# Residue replacements in a nanobody designed against an actinomycete blue copper protein

The target was a blue (type 1) copper domain-containing protein from Actinomycetes, possibly one domain of it: MALAAGAGVIMLAACGSTGSAGPAASGGTPAGSMPGMHMPKAAAQPGKAVAANTVAIKNFAFAPAAVTVRVGTTVTWTNTDEEPHTVSATSGPFHSGALINGATYRYTFTKPGQYQYLCTIHPFMHGNVVVTQ

The starting binder was a 118-residue nanobody (VHH): QVQLVESGGGLVQAGGSLRLSCAASGSTFIFNAMGWYRQAPGKQRDFLAVIGSRGNTRYADSVKGRFTISRDNAKNTAYLQMNSLKVEDTAVYYCAAYYESGYPEEYWGQGTQVTVSS

Backbone model:
């Protein structure tokens, strides 16, 4: 069992005002490890779910951000960004892995409920699938 | 070892402008994306803007039209031009950089204080 201790390099430089320089450190800060860090809000308002079974991933967003489908529906995500993205349920059964430009991911919803998901590479990207009856 | 260093913060009057810079060092690659966040005391860290390696962008609604993100891949640097600043923009501003190398990698700066006075 290997413990990976990520050490962030912390250096503060003030431009236009006198600030203290922080000590230099090696390595990058692992995702989600910085104290006080939490996932940014991806959507400003809970919007109405759109009746749709396709979601584009474009400009670091899921479009539509919320969709509603009936039980048994397959939803298709297509990445149209050059950056890789993922479709990963925050507390549910679907996880795509990295989708390169043009790649698709499909998942068939067999149980009613709300399924929140995000991009694990860019955690500010949030989406929701509402599955009815 | 990757380091992100923010600069350009400070005190500014409401209605004014600041330009933040985030210089990355210690990487041999171009980040897939670089972004800016802010955190006021006692509040959640809020997403502001992100820019991909080819210039595609997304902004939070609260700053759209007032803030502009840009990047210079040759300098491995992202910028946040902040115009029409408001007292509620007062926060520590953090830079982030994202890379996918088989698993997600996320890098953060230490932050730079921006204080907007009325």
């Amino acid at each position: 069992m290997a413990l990976a201790a990520g050490a962030g390099v912390i250096m503060l430089a003030a431009c236009g005002s006198t600030g203290s320089a922080g000590p230099a450190a090696s390595g990058g800060t692992p995702a989600g490890s910085m104290p006080g860090m939490h996932m940014p809000k991806a959507a400003a308002q809970p919007g109405k779910a759109v009746a749709a079974n396709t979601v584009a991933i474009k400009n670091f967003a899921f479009a539509p951000a919320a969709v509603t489908v009936r039980v048994g529906t397959t939803v298709t995500w297509t990445n149209t960004d050059e950056e890789p993205h993922t479709v990963s349920a925050t507390s549910g059964p679907f996880h795509s892995g990295a989708l390169i430009n043009g790649a698709t991911y499909r998942y068939t919803f067999t149980k009613p409920g709300q399924y929140q998901y995000l991009c694990t590479i860019h955690p500010f990207m949030h989406g929701n699938v509402v599955v009815t009856q | 070892q990757v380091q992100l260093v923010e600069s350009g913060g400070g005190l500014v009057q409401a209605g004014g402008s600041l330009r933040l810079s985030c210089a990355a060092s210690g990487s041999t690659f171009i980040f897939n994306a670089m972004g800016w966040y802010r955190q006021a005391p006692g509040k959640q860290r809020d997403f502001l803007a992100v820019i991909g390696s080819r210039g595609n962008t997304r902004y939070a609604d609260s700053v759209k039209g007032r803030f502009t993100i840009s990047r210079d891949n040759a300098k491995n640097t992202a910028y946040l031009q902040m115009n029409s600043l408001k007292v509620e923009d007062t926060a520590v501003y953090y830079c982030a950089a994202y890379y996918e190398s088989g698993y997600p990698e996320e890098y953060w700066g230490q932050g730079t204080q921006v204080t907007v006075s009325s």

The site consisted mostly of loops. In the starting model, target Phe60 and Phe124 formed an aromatic patch met by binder Ala33, Phe47, Val50 and Tyr98. The binder's CDR2 loop also reached the acidic target residues Glu82 and Glu83, while CDR3 lay along target Thr120 to His122. Numbering is sequential along each chain and follows no antibody scheme.

All structures and outcomes were computed, with predictions of the interface deciding each comparison in place of an assay. Each step modified the reference, the best design up to that point.

## 1. Gly52 to Ala

Binder Gly52, in CDR2, grazed target Phe60 and Glu83. Replacing it with Ala was predicted to make binding much weaker. The variant could not be placed reliably on the target. The position may lack room for even a methyl group, or may need a backbone conformation that favors glycine.

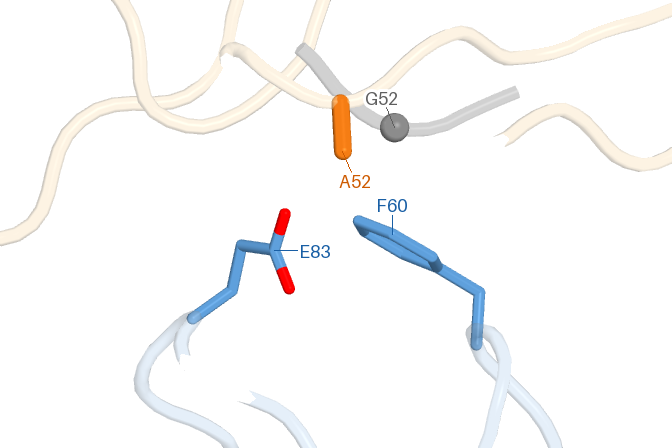
Gly52 to Ala beside target Phe60 and Glu83, with the old residue in gray, the new in orange and the target's in blue. The close-ups each come from a single predicted structure, whose polar contacts are dashed; some don't hold up in repeat predictions, and the text doesn't count them.

## 2. Thr57 to Ile and Arg58 to Thr

In CDR2, Thr57 brushed target Asn59, while binder Arg58 hydrogen-bonded to the backbone of target Phe60 and lay against target Phe60 and Ala61. With Ile and Thr swapped in, the model gave a much weaker binder. Its position on the target was uncertain. Loss of the arginine contacts was a plausible cause, although the two replacements were not separated.

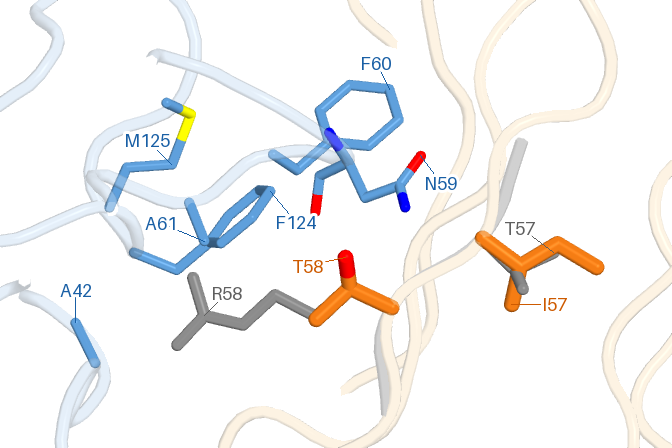
Thr57 to Ile and Arg58 to Thr, overlaid on the reference pose near target Asn59, Phe60 and Ala61.

## 3. Arg54 to Asn

Binder Arg54, in CDR2, rested against target Glu82 and formed a salt bridge with it. For Asn, the prediction was reduced binding. Asn54 only skimmed target Glu82 and Glu83, and the pose shifted. Binder Tyr37 and Tyr98 gained contacts with target Phe124 and Pro123, respectively, while binder Glu100 lost its packing with target Pro84. The small amide probably covered target Glu82 too poorly.

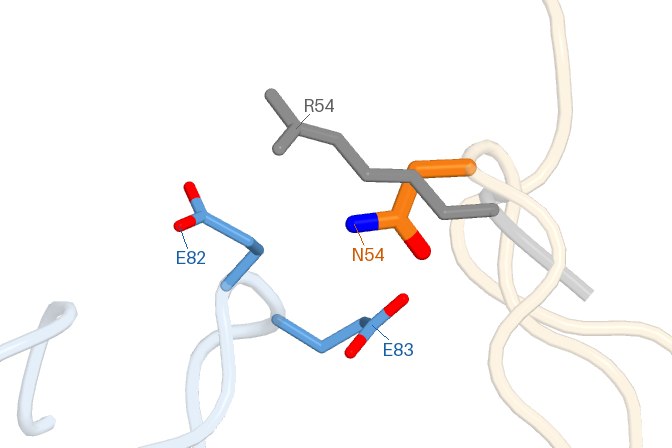
Arg54 to Asn beside target Glu82 and Glu83.

## 4. Arg54 to Tyr and Arg58 to Glu

This step replaced two binder arginines, one paired with target Glu82 and the other bonded to the backbone of target Phe60. When Tyr and Glu were introduced, computed affinity fell sharply. No dependable complex emerged. Making CDR2 more negative near an acidic surface may have contributed, but neither replacement could be blamed individually.

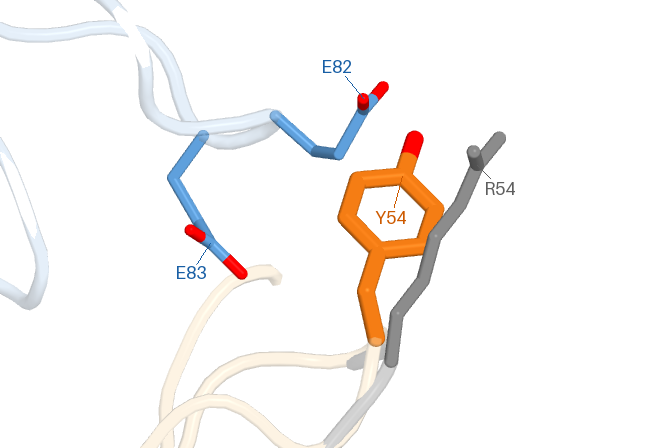
Arg54 to Tyr, overlaid on the reference pose near target Glu82 and Glu83.

## 5. Val50 to Trp and Pro104 to Ile

Val50 in CDR2 sat against target Phe60 and Phe124, and Pro104 in CDR3 against target Thr120 and Ile121. Adding Trp and Ile was expected to weaken binding greatly. The binding mode was left unresolved. The indole may have crowded the aromatic patch, or removing proline may have loosened CDR3.

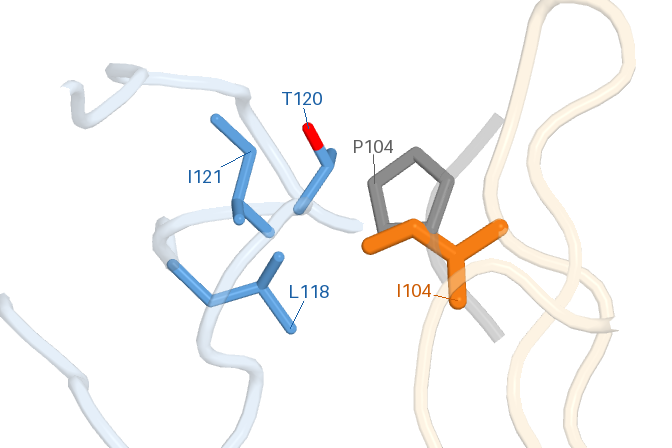
Pro104 to Ile beside target Leu118, Thr120 and Ile121.

## 6. Tyr98 to Trp and Ser101 to Gly

In CDR3, Tyr98 contacted target His122 and Phe124, whereas binder Ser101 had no consistent partner. With Trp and Gly swapped in, the variant was predicted to bind much like the reference, which was kept. In a shifted pose, Trp98 preserved both contacts and added a hydrogen bond to the backbone of target Ile121. Either aromatic side chain seemed able to cover this surface.

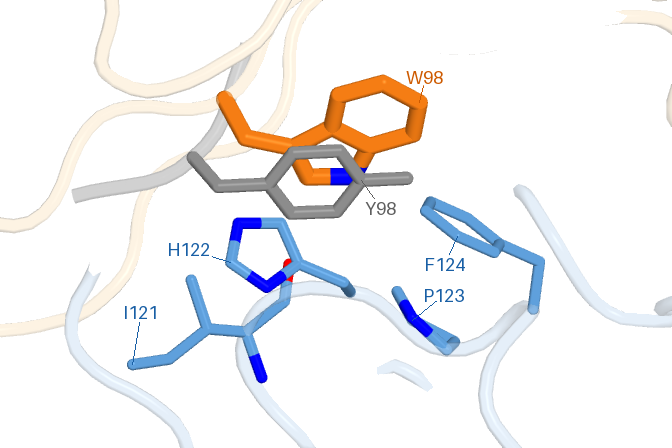
Tyr98 to Trp beside target Ile121, His122, Pro123 and Phe124.

## 7. Arg58 to Val

Binder Arg58, which engaged target Phe60 and Ala61, was now replaced alone. The prediction for Val was greatly reduced binding. The model settled on no trustworthy pose. Valine is short and its side chain cannot donate a hydrogen bond, so it probably could not substitute at the target backbone.

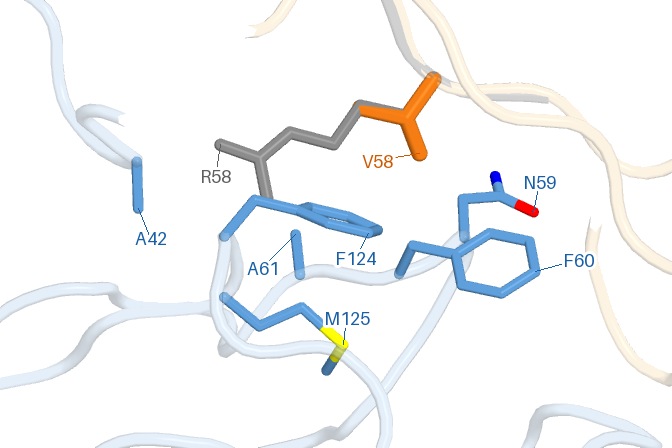
Arg58 to Val, overlaid on the reference pose near target Asn59, Phe60 and Ala61.

## 8. Arg58 to Phe

The same binder arginine, bonded to the backbone of target Phe60, was exchanged for a large aromatic residue. With Phe in place, modelled affinity dropped steeply. The complex again could not be defined with confidence. Bulk alone was apparently insufficient, which pointed to arginine's polar tip or flexible reach.

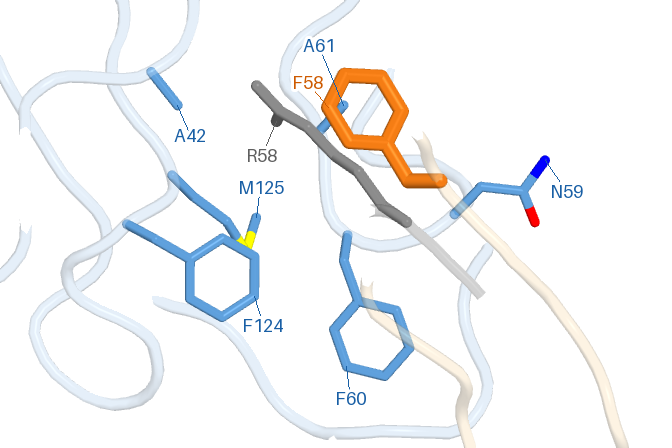
Arg58 to Phe near target Phe60, Ala61, Phe124 and Met125.

## 9. Tyr107 to Thr

Binder Tyr107, in CDR3, made no lasting contact with the target. Its replacement with Thr was predicted to tighten binding, and the variant became the reference. Thr107 had no steady partner either, but the pose moved. Binder Asn32 and Tyr37 gained packing with target Glu83 and Phe124, respectively, while binder Glu100 and Pro104 lost packing with target Pro84 and Ile121. The effect was presumably indirect, as no contact at the replaced position explained it.

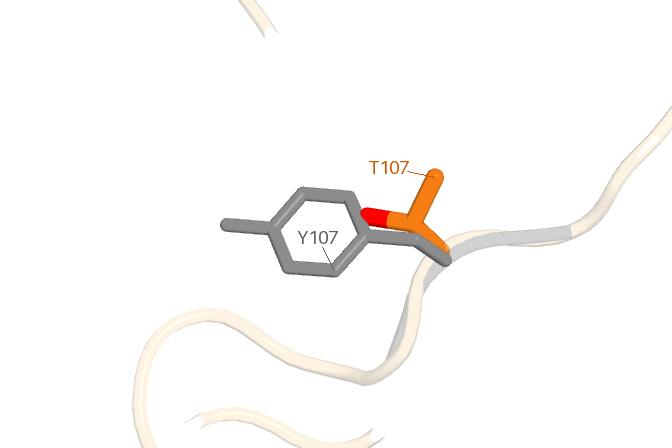
Tyr107 to Thr, with the previous binder overlaid on the new pose and no target residue near enough to draw.

## 10. Val50 to Gln

Binder Val50 offered a compact nonpolar surface to target Phe60 and Phe124. Swapping in Gln produced a far weaker binder in the model. No reliable placement was found. A longer, polar side chain probably fitted poorly against two rings that could not satisfy its hydrogen-bonding groups.

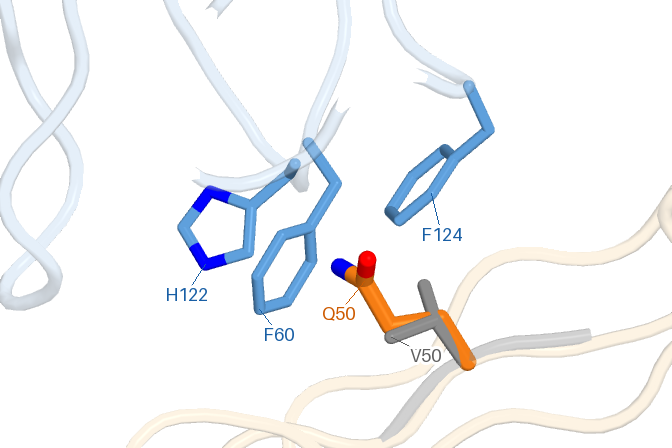
Val50 to Gln, overlaid on the reference pose near target Phe60, His122 and Phe124.

## 11. Gly52 to Leu and Thr57 to Ser

Both binder residues made only light contact, Gly52 with target Phe60 and Glu83, and Thr57 with target Asn59. The prediction for Leu and Ser together was a large reduction in binding. The pose was too uncertain to assign contacts. As in step 1, a side chain at position 52 may have been hard to accommodate, though Ser57 could have contributed.

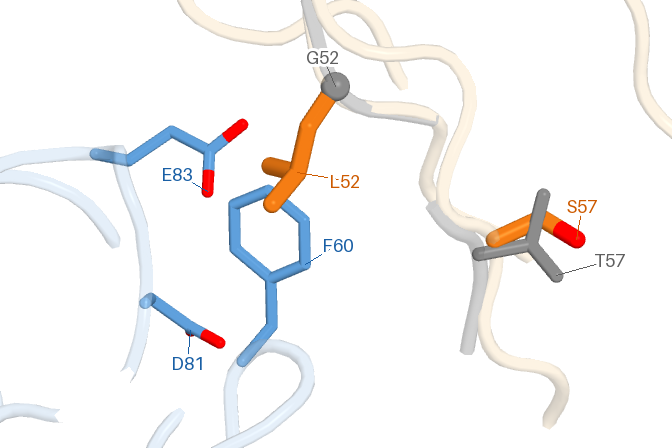
Gly52 to Leu and Thr57 to Ser, overlaid on the reference pose near target Phe60, Asp81 and Glu83.

## 12. Phe29 to Trp and Glu106 to Ile

Phe29 in CDR1 had no persistent target contact, and Glu106 in CDR3 hydrogen-bonded to target His38. When Trp and Ile were introduced, predicted affinity rose, and both were carried forward. Ile106 settled against target Pro123, while binder Trp29 remained without a steady partner. The pose shifted, and binder Tyr37 lost its packing with target Phe124. Pairing isoleucine with the nonpolar proline ring was a plausible benefit, but the gain could be assigned only to the two replacements together.

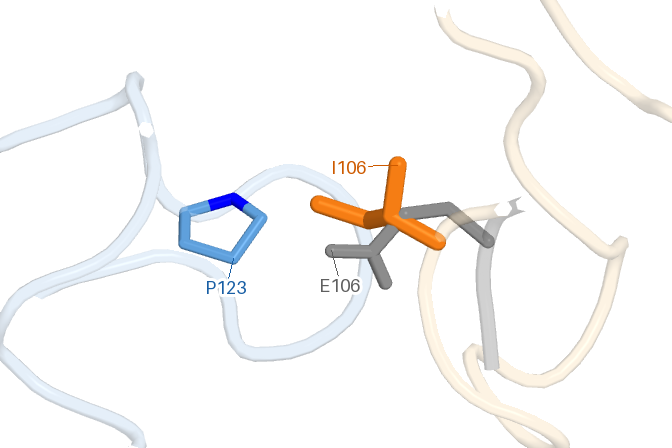
Glu106 to Ile beside target Pro123, with the previous binder overlaid on the new pose.

## 13. Arg58 to Gly

In the new reference, binder Arg58 still held the backbone of target Phe60 and lay against target Ala61. Removing its side chain was predicted to make binding much weaker. In the altered pose, Gly58 merely grazed target Glu82. Binder Asn32 lost its contact with target Glu83 and a hydrogen bond to target His122, while binder Arg45 gained contact with target Met37. This suggested that Arg58 helped orient the whole binder.

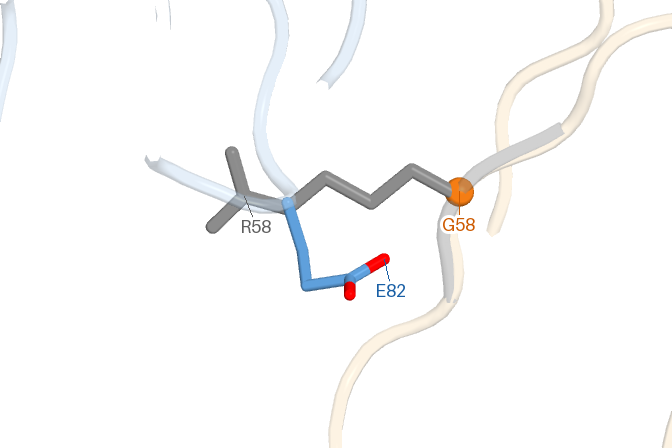
Arg58 to Gly near target Glu82, with the previous binder overlaid on the new pose.

## 14. Asn56 to Asp and Tyr99 to Phe

Asn56 in CDR2 hydrogen-bonded to target Glu83, and Tyr99 in CDR3 lightly touched target Ile121. With Asp and Phe swapped in, the design was computed to be a much weaker binder. Asp56 lay near the like-charged target Asp81, without the former hydrogen bond. Binder Phe99 kept the light contact, and a shift brought binder Pro104 against target Thr120. Charge repulsion was the likelier cause, although neither replacement was tested alone.

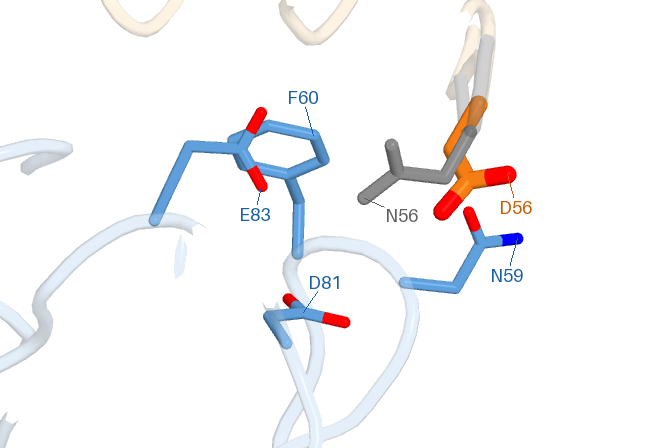
Asn56 to Asp near target Asn59, Phe60, Asp81 and Glu83.

## 15. Tyr103 to Arg

Binder Tyr103, in CDR3, made marginal contact with target Ser20. For Arg, the prediction was essentially unchanged binding, and the reference was retained. The pose moved, but Arg103 found no regular partner, suggesting a peripheral position.

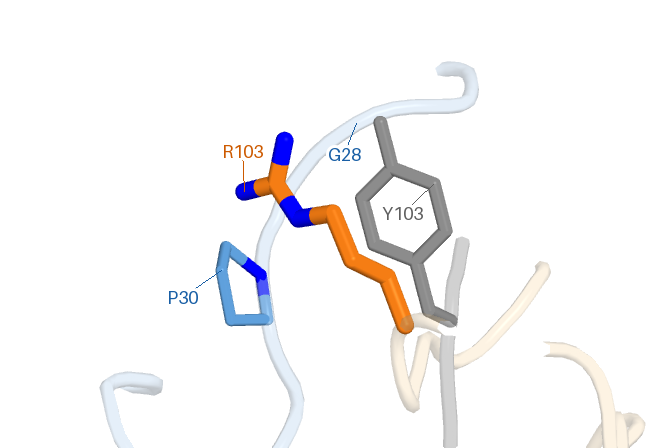
Tyr103 to Arg near target Gly28 and Pro30, with the previous binder overlaid on the new pose.

## 16. Glu100 to Tyr

By this stage, binder Glu100 in CDR3 only brushed target Pro84 and Ile121. When Tyr was introduced, modelled affinity rose, and the variant became the reference. Tyr100 lay against target Ala98 and Ile121. In the adjusted pose, binder Pro104 regained packing with target Thr120 and Ile121, while binder Asn32 lost its contacts with target Glu83 and His122. An aromatic ring probably suited this nonpolar patch better than a carboxylate.

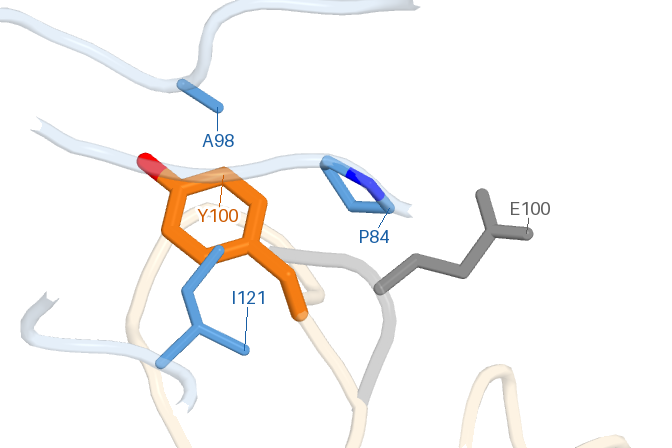
Glu100 to Tyr near target Pro84, Ala98 and Ile121, with the previous binder overlaid on the new pose.

## 17. Arg54 to His

Binder Arg54 still made both a close contact and a salt bridge with target Glu82. Replacing it with His was predicted to leave binding about the same, so Arg was kept. In a shifted pose, His54 stayed against target Glu82 without the salt bridge. Taken with step 3, this suggested that packing mattered more than charge here, although the two steps used different references.

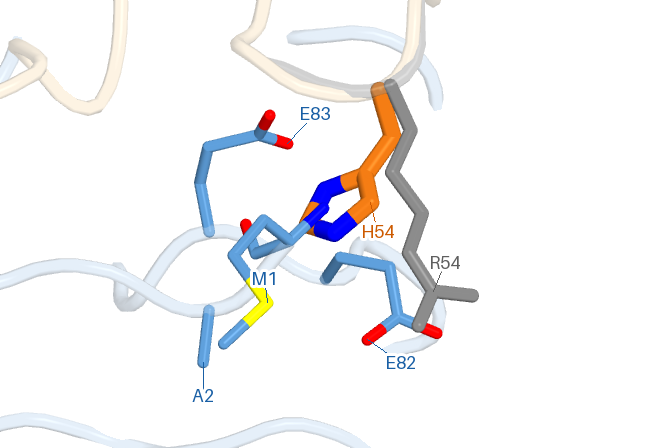
Arg54 to His near target Glu82 and Glu83, with the previous binder overlaid on the new pose.

## Final design and preferences of the target

The best design came from step 16 and carried Phe29 to Trp, Glu100 to Tyr, Glu106 to Ile and Tyr107 to Thr: QVQLVESGGGLVQAGGSLRLSCAASGSTWIFNAMGWYRQAPGKQRDFLAVIGSRGNTRYADSVKGRFTISRDNAKNTAYLQMNSLKVEDTAVYYCAAYYYSGYPEITWGQGTQVTVSS

It was predicted to bind far better than the starting nanobody, and its interface was modelled with confidence. Alongside the loop contacts, binder framework residues Tyr37, Arg45 and Trp108 gathered around target Met37.

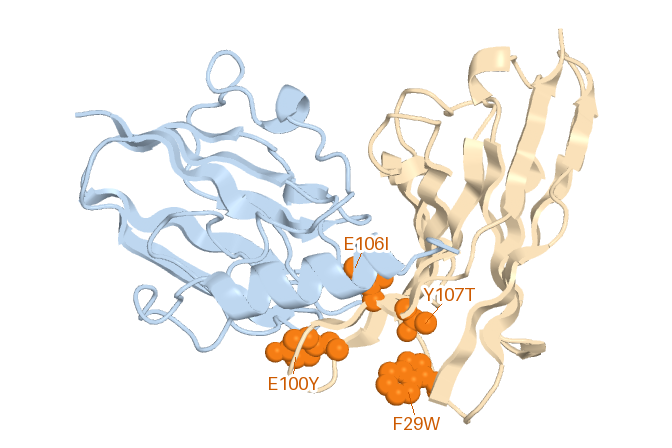
The final complex, with the target in pale blue, the binder in pale orange and the side chains that differ from the start as orange spheres.

The predictions favored a binder that preserved its CDR2 contacts around target Phe60: a compact nonpolar Val50, no side chain at position 52, and Arg58 bonded to the target backbone. Toward target Glu82 and Glu83, they favored Arg or His at binder position 54 and, less certainly, a neutral hydrogen-bond donor at 56.

In CDR3, they favored aromatic and nonpolar coverage of target Thr120 to Phe124, supplied by an aromatic residue at binder position 98, Tyr100, Pro104 and Ile106. Of these positions, only 100 was tested alone, and Ile106 arrived together with Trp29. Thr was preferred to Tyr at binder position 107 despite making no steady contact. The changes to avoid, by these predictions, were replacing binder Arg58, enlarging Gly52, placing Asn at 54 or a longer polar residue at 50, and probably adding bulk at 50 or negative charge near target Asp81 to Glu83.